# Substitutions in a nanobody designed against a bacterial hydrolase domain

The target is a bacterial protein containing a 3-keto-disaccharide hydrolase domain. Its binding site is built from strands, the loops around them and a short stretch of helix. The binder is a nanobody of 126 residues.

Target sequence: MAWIRFAVHIKSFTRLFSRSLPVTLLAATAIWAASPQLHAAEVAETRSALETDAHGWANILPPADLKGWYRVPVPPTGKLGREQWHLDAAKKVLVCDGDGGHDMLLTEKEYGDAIFHLEFRYTKVEGKTGYNSGAYVRNSKDGAIWHQAQFGDAKDGFLFGQTPAPDGKKRFNLAKQVTDKRVKPAGEWNTLEITARGKVLTLWVNGAVTCQFDECAAEKGHLGLEGEGYRIEFRNLKVKQLK

Starting nanobody: EVQLVESGGGLVQAGDSLRLSCTASGRIFRIYSIAWFRQAPGKEREFVSVIYGGDGDTDYADSVRGRFSISADSAKNTVYLQMNSLKPEDTAVYYCAVVLAYRGSGNDLGKFADHWGQGTQVTVSS

Computed backbone of the complex, before any changes:
């Protein structure tokens, strides 16, 4: 379930009537306090950071030869399968065909405090369920350290991975933070942002924060995308470095 | 609802090999971790091995490292525990468990298990 359900707002504002008779007359005309139609406010959806302020973003969609990005196998000791990442230049869409094994496509550049923005859509296959992919922030070069926004359709947007620890690395899985499903069905476009600031990773999906991890010990690392057996499209890959 | 069924237990002699299977009847996604535990008579249940969701990495209790190996066949929704060089001390009921959310090492995964199998008996005679 990729959604965090925002706490329900108070639907009515019943307090105006502590005032004198003039407020009573206004309250009579302001019957709006009795039955507020704020159902959208009960789910306080927010705009993406990109929609809120379009300044300071770099486009990181790879060119056709994928310069600026590289593949690593999952796990790092494995082998890469066939090529599965390619750009549809006409549509400006990065495609993972899903037939090249389990891998990560990582940026060559590392990012510290930053917002990673992306849109994704699974290719719907009739009768198929359990679509699975993810986006990475703060990864090590070989992917042995990884922090993933998981956005498979069986469990919605949550954070899990391996972060550095004094004796190596520490595993985490925050799927139980997600109380509301926000990842849309296969065939539909989703908008997702991962904000990395200090030790805090915050996952926003389709209008709300769904998960937060406050123990990220990697101060910088590679951004990336997961290939794991499903055809998936990505577009509007952008990053904003935070100051 | 996920149900886990272990199989492959039996009576063997020390030094033999045995392969256990854990098959899920419900849907298991690759984000789940699958662990084996065992419980000998009069002892507490102890961690044996895990295959982690997300990256497929594995871990083992020290008492079985180098002798046991864990693997998965996602097409069959099944996790295997290959047990080589069995010793009488390996005699136990073996349980598989599925774990979604957790913190920490494999030793504590039992505290976070979402579902348990009913167990399969392994008996190793000297």
């Amino acid at each position: 379930m990729a959604w965090i359900r925002f706490a329900v707002h108070i639907k009515s504002f019943t307090r105006l009537f502590s005032r004198s008779l003039p407020v009573t007359l206004l309250a009579a005309t302001a019957i709006w306090a009795a039955s507020p139609q704020l159902h959208a406010a009960e789910v306080a959806e927010t705009r993406s950071a990109l929609e809120t302020d379009a300044h300071g973003w770099a486009n990181i969609l790879p060119p056709a030869d994928l310069k600026g990005w590289y593949r690593v196998p999952v796990p790092p000791t494995g082998k890469l399968g066939r090529e599965q990442w390619h750009l549809d230049a006409a549509k400006k869409v990065l495609v993972c065909d899903g037939d090249g094994g389990h891998d990560m496509l990582l940026t060559e550049k590392e990012y510290g405090d930053a917002i990673f923005h992306l849109e994704f859509r699974y290719t719907k296959v009739e009768g198929k369920t359990g679509y699975n992919s993810g986006a990475y922030v703060r990864n090590s070069k070989d992917g042995a350290i990884w922090h993933q926004a998981q956005f498979g359709d069986a469990k919605d947007g949550f954070l899990f991975g391996q972060t550095p620890a004094p004796d190596g690395k520490k595993r985490f899985n925050l799927a139980k933070q997600v109380t509301d499903k926000r990842v849309k069905p296969a065939g539909e476009w989703n908008t997702l942002e991962i904000t990395a600031r200090g030790k805090v990773l915050t996952l926003w999906v389709n209008g709300a924060v769904t998960c937060q991890f406050d123990e990220c010990a990697a101060e910088k690392g590679h951004l990336g995308l997961e290939g794991e057996g499903y055809r998936i499209e990505f577009r509007n890959l952008k990053v904003k470095q935070l100051k | 609802e996920v149900q886990l069924v272990e199989s492959g237990g039996g009576l063997v002699q020390a030094g033999d090999s045995l392969r256990l299977s854990c098959t899920a009847s419900g849907r298991i996604f690759r984000i789940y971790s699958i662990a084996w535990f065992r419980q000998a008579p009069g002892k507490e249940r102890e961690f044996v091995s895990v295959i982690y969701g997300g990256d497929g990495d594995t871990d083992y209790a020290d008492s079985v490292r180098g002798r046991f190996s864990i693997s998965a066949d996602s097409a069959k929704n099944t996790v295997y525990l290959q047990m080589n060089s069995l010793k009488p001390e390996d005699t136990a009921v073996y349980y598989c468990a599925v774990v979604l959310a957790y913190r920490g090492s494999g030793n504590d995964l039992g505290k976070f298990a979402d579902h348990w199998g009913q167990g399969t008996q392994v008996t190793v005679s000297s």

Every structure and outcome described here is computed, and none is measured. Numbering runs sequentially along each chain and follows no antibody scheme.

The target's strands present the aromatic residues Trp146, Phe158 and Phe160, along with Gln150 and a segment running from Lys170 to Asn173. Its Ala175 and Lys176 lie in the helix, and Asn132, Glu215 and Glu228 in loops. The nanobody meets this surface with its binding loops, CDR1, CDR2 and CDR3. Each step alters the incumbent, meaning the best design so far, and is judged against it.

## Step 1: Alanine in place of Arg27, aspartate in place of Gly53, tryptophan in place of Asp57

Assume these three substitutions are introduced. Is binding predicted to drop? Yes, steeply, and the incumbent stays.

In the incumbent, Arg27 of CDR1 hydrogen-bonds to the target's Thr129. In CDR2, Gly53 grazes the target's Trp146, Phe160 and Arg171, and Asp57 forms a salt bridge with that arginine. The variant has no reliable pose. Lost polar partners or added bulk could be responsible, but no single substitution can be blamed.

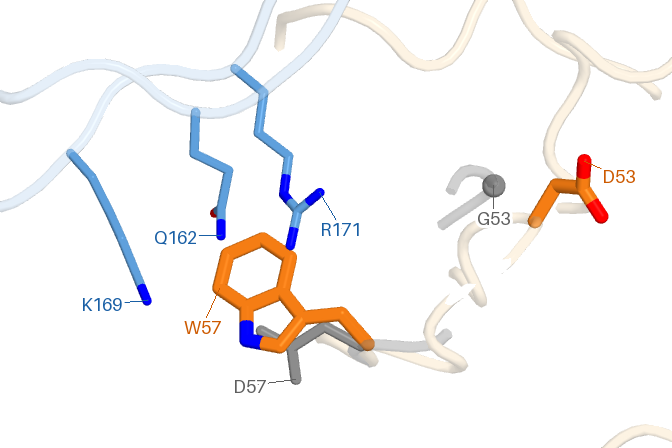
Tryptophan in place of Asp57 and aspartate in place of Gly53, laid onto the earlier pose, with old side chains gray, new ones orange and the target's Gln162, Lys169 and Arg171 blue. Each close-up shows one of several predicted models, with close polar atoms joined by dashes; the discussion ignores those that don't recur across predictions.

## Step 2: Glycine in place of Asp55

Is it true that this substitution would leave binding unaffected? No, predicted binding falls sharply.

Asp55 of CDR2 rests against the target's Trp146, hydrogen-bonds to it and forms a salt bridge with the target's Arg171. Glycine has no side chain to do any of this, and the variant finds no dependable placement. The short, negatively charged side chain appears to anchor the loop, so it stays.

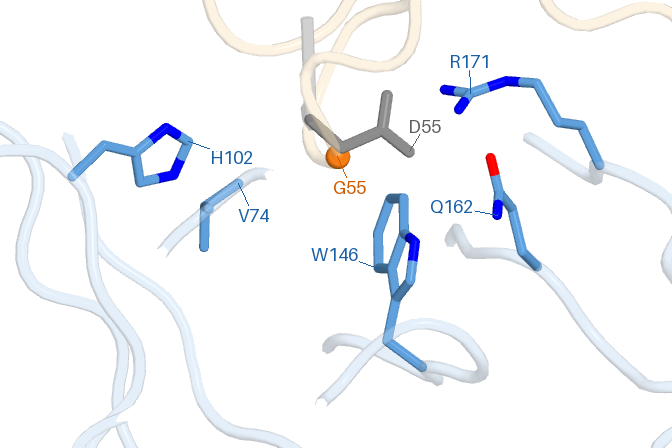
Glycine in place of Asp55, with the target's Val74, His102, Trp146, Gln162 and Arg171.

## Step 3: Threonine in place of Ile31

Is it correct to say that this variant outperforms the incumbent? No, it is predicted to bind far worse and is set aside.

Ile31 of CDR1 packs against the target's Gln150, Lys155, Phe158 and Phe160. Threonine is similarly branched but smaller and more polar, and with it the pose becomes uncertain. Reduced nonpolar contact may matter in this particular design, though there are no new contacts to test that idea against.

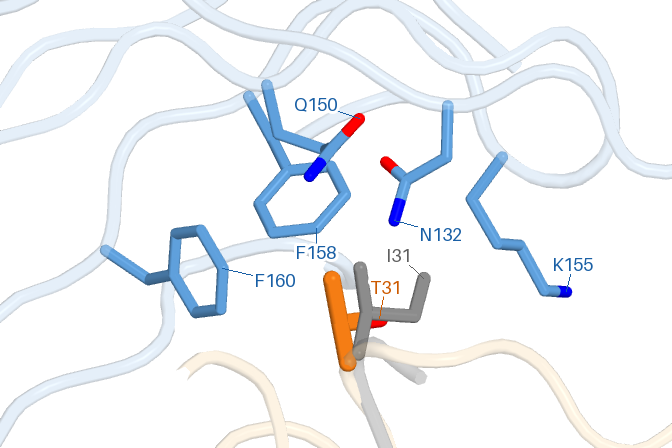
Threonine in place of Ile31, laid onto the earlier pose, with the target's Asn132, Gln150, Lys155, Phe158 and Phe160.

## Step 4: Serine in place of Arg27, leucine in place of Gly54

Does this pair make the nanobody bind better? No, the prediction is much worse, and neither substitution is kept.

Serine shortens the side chain that reaches the target's Thr129. Gly54 of CDR2 lightly brushes the target's Val74, His102, Trp146, Phe160 and Glu226, so leucine may have little room there. The variant yields no trustworthy pose, and the two effects cannot be separated.

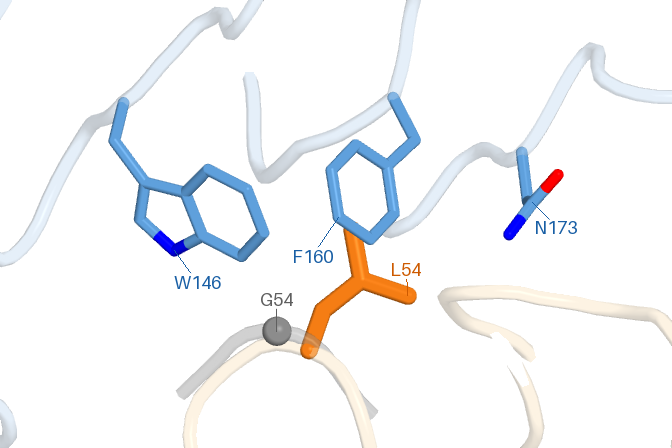
Leucine in place of Gly54, laid onto the earlier pose, with the target's Trp146, Phe160 and Asn173.

## Step 5: Arginine in place of Leu100

Could this substitution weaken the interaction? Yes, it is predicted to weaken it greatly, so the incumbent stands.

Leu100 of CDR3 packs against the target's Lys155 and Ala175, and its backbone hydrogen-bonds to the target's Asn173. Arginine keeps the backbone bond but loses the packing. Elsewhere, the nanobody's Ile31 gains a backbone hydrogen bond to Asn173, while its Arg30 loses a salt bridge with the target's Glu228. In this design, trading nonpolar contact for a positive charge near the target's lysines may be costly.

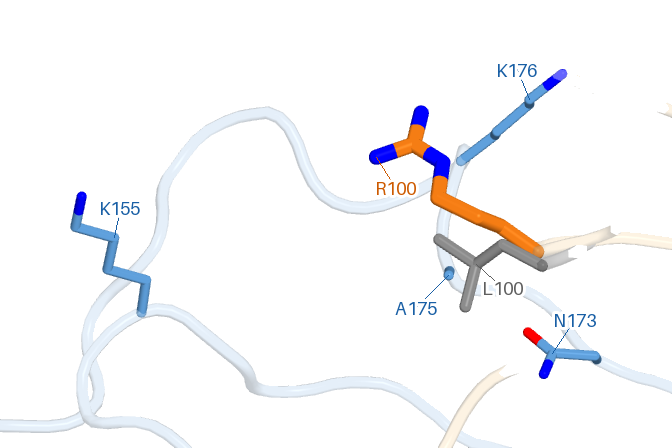
Arginine in place of Leu100, with the target's Lys155, Asn173, Ala175 and Lys176.

## Step 6: Proline in place of Ala101

Assume proline is introduced here. Is binding predicted to drop? Yes, plainly, and alanine stays.

Ala101 of CDR3 sits against the target's Lys176, whereas proline only skims its Phe172 and Asn173. The neighboring Leu100 loses its backbone bond to Asn173, and the nanobody's Ile31 leaves the target's Phe160. Arg30 of CDR1 exchanges its salt bridge with the target's Glu228 for contacts with Gly130, Asn132 and Tyr230. Proline restricts the backbone and lacks an amide hydrogen, which probably suits this hydrogen-bonded stretch poorly.

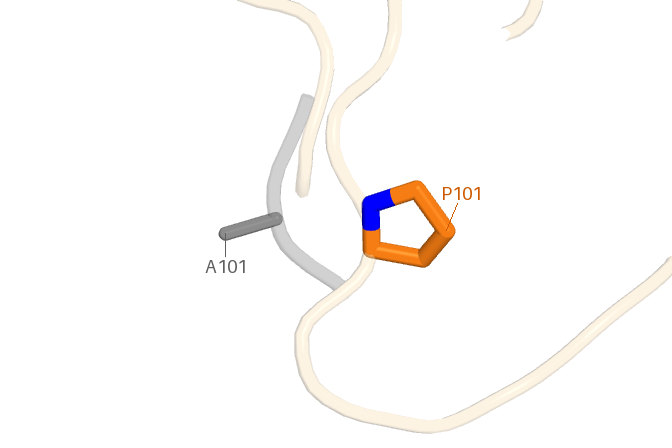
Proline in place of Ala101, with the old binder laid onto the new pose and no target residue near enough to draw.

## Step 7: Phenylalanine in place of Ile31, arginine in place of Tyr52

Is it true that this pair would leave binding unaffected? No, a large loss is predicted, and the pair is dropped.

Phenylalanine puts a larger, rigid group where Ile31 meets the target's Phe158 and Phe160. Tyr52 of CDR2 lies against the target's Arg171, so arginine there would set like charges together. Either crowding or repulsion might explain why no convincing pose emerges.

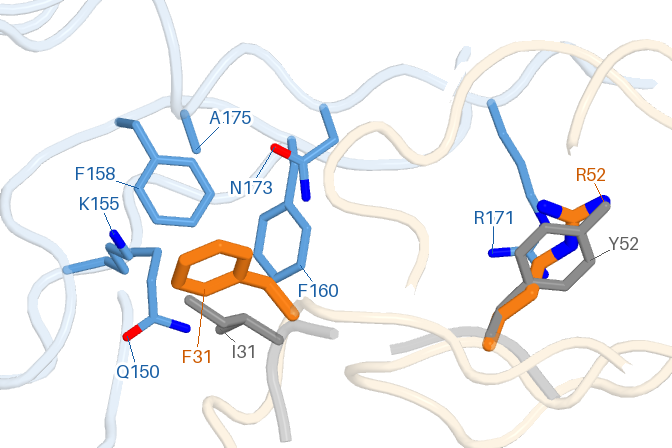
Phenylalanine in place of Ile31 and arginine in place of Tyr52, laid onto the earlier pose, with target residues including Phe158, Phe160 and Arg171.

## Step 8: Serine in place of Arg30, tryptophan in place of Tyr52

Is it correct to say that this variant outperforms the incumbent? Yes, it is predicted to bind better and becomes the new incumbent.

Arg30 packs against the target's Glu228 and forms a salt bridge with it; serine instead hydrogen-bonds to the target's Asn132. Tryptophan keeps the tyrosine's contact with the target's Arg171, and its broader ring is well suited to lying against a positive side chain. Neither substitution can claim the gain alone, but the salt bridge is evidently dispensable here.

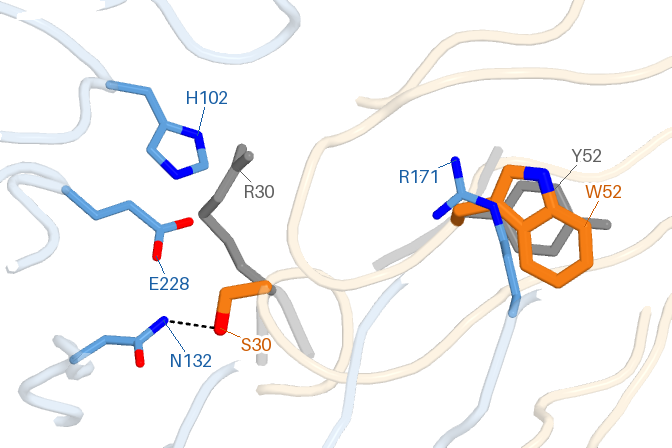
Serine in place of Arg30 and tryptophan in place of Tyr52, with the target's His102, Asn132, Arg171 and Glu228.

## Step 9: Arginine in place of Leu100, isoleucine in place of Arg103

Does this pair make the nanobody bind better? No, predicted binding stays about the same, and the incumbent holds.

In this incumbent, Leu100 contributes only its backbone bond to the target's Asn173, which arginine preserves. Having no packing to lose may be why the heavy penalty of step 5 is absent. Further along CDR3, isoleucine gives up the salt bridge between Arg103 and the target's Glu215 and packs against the target's Lys170, Phe172 and Leu174. The two substitutions could each be neutral, or they could cancel.

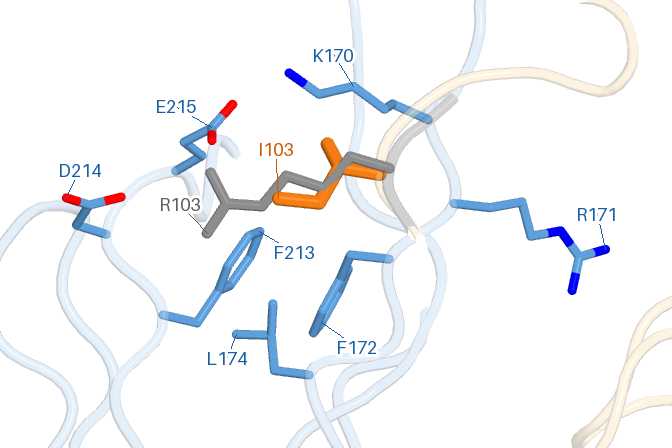
Isoleucine in place of Arg103, with target residues including Lys170, Phe172, Leu174 and Glu215.

## Step 10: Threonine in place of Ile31, arginine in place of Leu100, isoleucine in place of Arg103

Could these substitutions weaken the interaction? That is unlikely: they are predicted to strengthen it, and all three are carried forward.

Ile31 touches the target's Gln150, Lys155 and Phe158. Threonine keeps Gln150 and Phe158, exchanges Lys155 for Phe160 and adds a backbone hydrogen bond to the target's Asn173. The nanobody's Arg100 retains its own backbone bond to Asn173, and its Ile103 again forgoes the target's Glu215 to pack on Lys170 and Phe172. Arg27 of CDR1 loses its bond to the target's Thr129.

Only threonine distinguishes this variant from that of step 9, so it accounts for the gain in this setting. Yet the same substitution does badly in step 3. Its smaller side chain may let CDR1 settle closer only when the surrounding residues allow it.

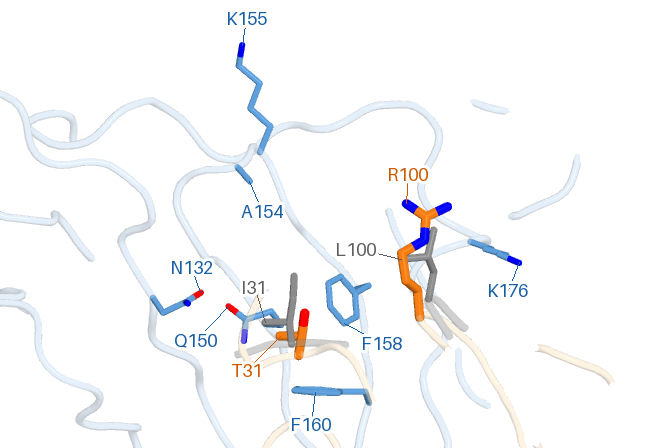
Threonine in place of Ile31 and arginine in place of Leu100, with target residues including Gln150, Lys155, Phe158, Phe160 and Lys176.

## Step 11: Valine in place of Ala113

Assume valine is introduced here. Is binding predicted to drop? No, it is predicted to stay about level, and the incumbent is retained.

Neither alanine nor valine at this CDR3 position makes lasting contact with the target. A little extra nonpolar bulk seems to have nothing to engage.

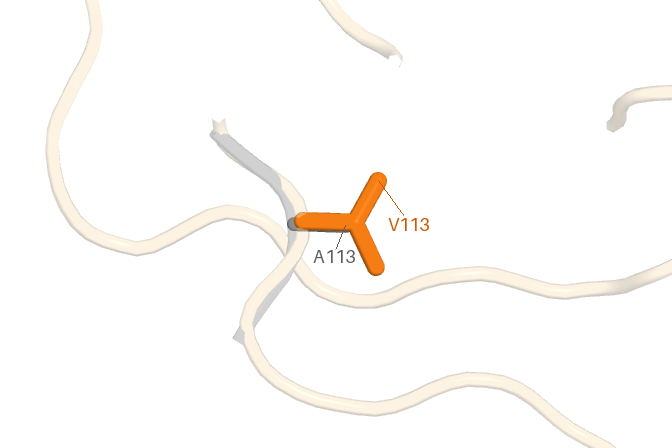
Valine in place of Ala113, with no target residue near enough to draw.

## Step 12: Phenylalanine in place of Asp55

Is it true that this substitution would leave binding unaffected? No, predicted binding drops a long way, and aspartate stays.

The ring packs against the target's Val74, Pro75, Pro76, Met104, Ala144 and Trp146, but cannot reproduce the aspartate's hydrogen bond to Trp146 or salt bridge with Arg171. The pose shifts, and the nanobody's Ile103 loses the target's Phe172. Together with step 2, this suggests that the position needs its polar interactions and that extra packing cannot replace them.

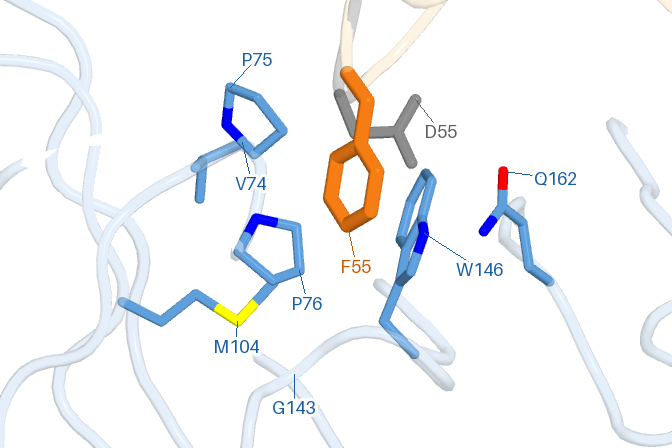
Phenylalanine in place of Asp55, with target residues including Val74, Pro75, Pro76, Met104 and Trp146.

## Step 13: Proline in place of Asn107

Is it correct to say that this variant outperforms the incumbent? Yes, its predicted binding is better, and it takes over.

Neither residue at this CDR3 position touches the target steadily. The only new feature is that the nanobody's Arg100 comes near the target's Lys176, a pairing of like charges that should not help. The contacts therefore do not explain the gain. Proline might steady the loop in a useful shape, but that is conjecture.

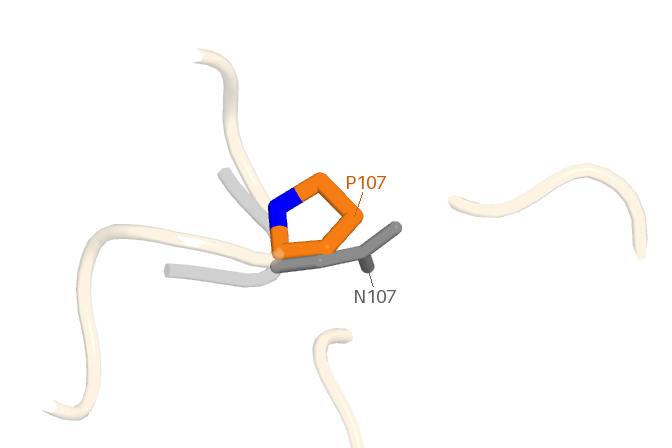
Proline in place of Asn107, with no target residue near enough to draw.

## Step 14: Methionine in place of Tyr102, tryptophan in place of Gly104

Does this pair make the nanobody bind better? No, it is predicted to bind much worse and is discarded.

Tyr102 of CDR3 packs along the target's Arg171, Phe172 and Asn173, and pairs backbone to backbone with Asn173. The nanobody's Gly104 pairs likewise with Arg171, much as neighboring strands do in a sheet. The variant has no credible pose. Losing the ring or enlarging the glycine could each disturb this close alignment.

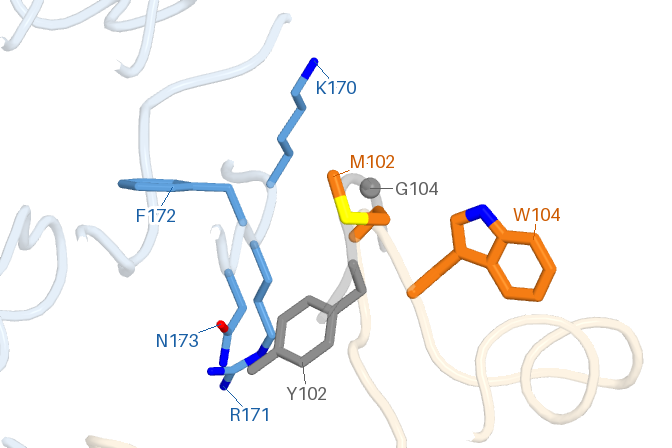
Methionine in place of Tyr102 and tryptophan in place of Gly104, with the target's Lys170, Arg171, Phe172 and Asn173.

## Step 15: Asparagine in place of Arg27, tryptophan in place of Asp55

Could this pair weaken the interaction? Yes, a severe weakening is predicted, and the incumbent remains.

Arg27 now forms a salt bridge with the target's Asp153, which neutral asparagine cannot do. Tryptophan removes the carboxylate that engages the target's Trp146 and Arg171. No reliable pose results. Steps 2 and 12 suggest that losing Asp55 could suffice, leaving the share due to position 27 unknown.

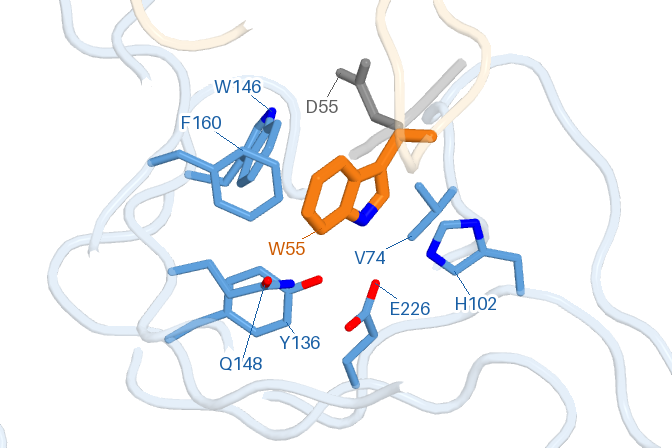
Tryptophan in place of Asp55, laid onto the earlier pose, with target residues including Val74, His102, Trp146, Phe160 and Glu226.

## The resulting design

The best design overall comes from step 13 and carries Ser30, Thr31, Trp52, Arg100, Ile103 and Pro107. It is predicted to bind far better than the starting nanobody, and its interface is modelled with confidence.

Final nanobody: EVQLVESGGGLVQAGDSLRLSCTASGRIFSTYSIAWFRQAPGKEREFVSVIWGGDGDTDYADSVRGRFSISADSAKNTVYLQMNSLKPEDTAVYYCAVVRAYIGSGPDLGKFADHWGQGTQVTVSS

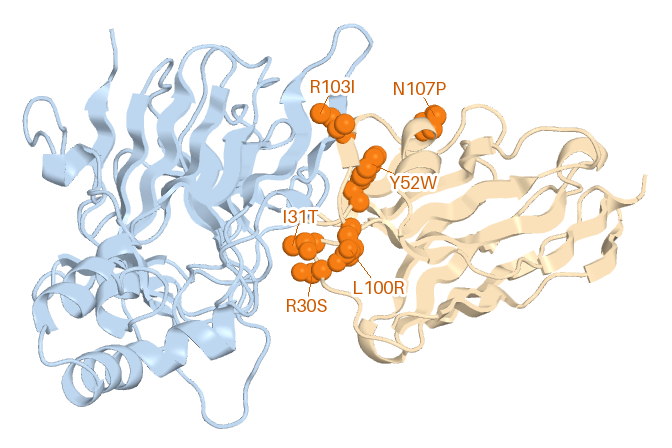
The whole final complex, with the target pale blue, the binder pale orange and side chains that differ from the start as orange spheres.

## What the predictions favor against this target

The predictions favor a binder organized around the target's strand from Lys170 to Asn173. In CDR3, Tyr102 and Gly104 pair with its backbone, Arg100 adds a backbone bond, and nonpolar Ile103 covers the target's Lys170 and Phe172. The nanobody's small Ala101 and acidic Asp114 meet the target's Lys176.

In CDR2, the clearest preference is for aspartate at position 55, engaging the target's Trp146 and Arg171. The best design also lays an aromatic ring at position 52 against that arginine. In CDR1, it has a small polar residue at position 30 facing the target's Asn132, and a compact branched one at position 31 against Phe158 and Phe160. Threonine there and arginine at position 100 do well only alongside the other retained substitutions. The nanobody's Arg27 pairs with the target's Asp153, though it is never varied alone.

The predictions argue against replacing Asp55 and against proline at position 101, although they favor proline away from the interface at position 107. Bulky replacements for glycines 53, 54 and 104 are suspect, with the caveat that each is tried only in combination. The salt bridges to the target's Glu215 and Glu228 can be given up, so the computed interface is best built on backbone pairing, close packing and the polar anchor at Trp146 and Arg171.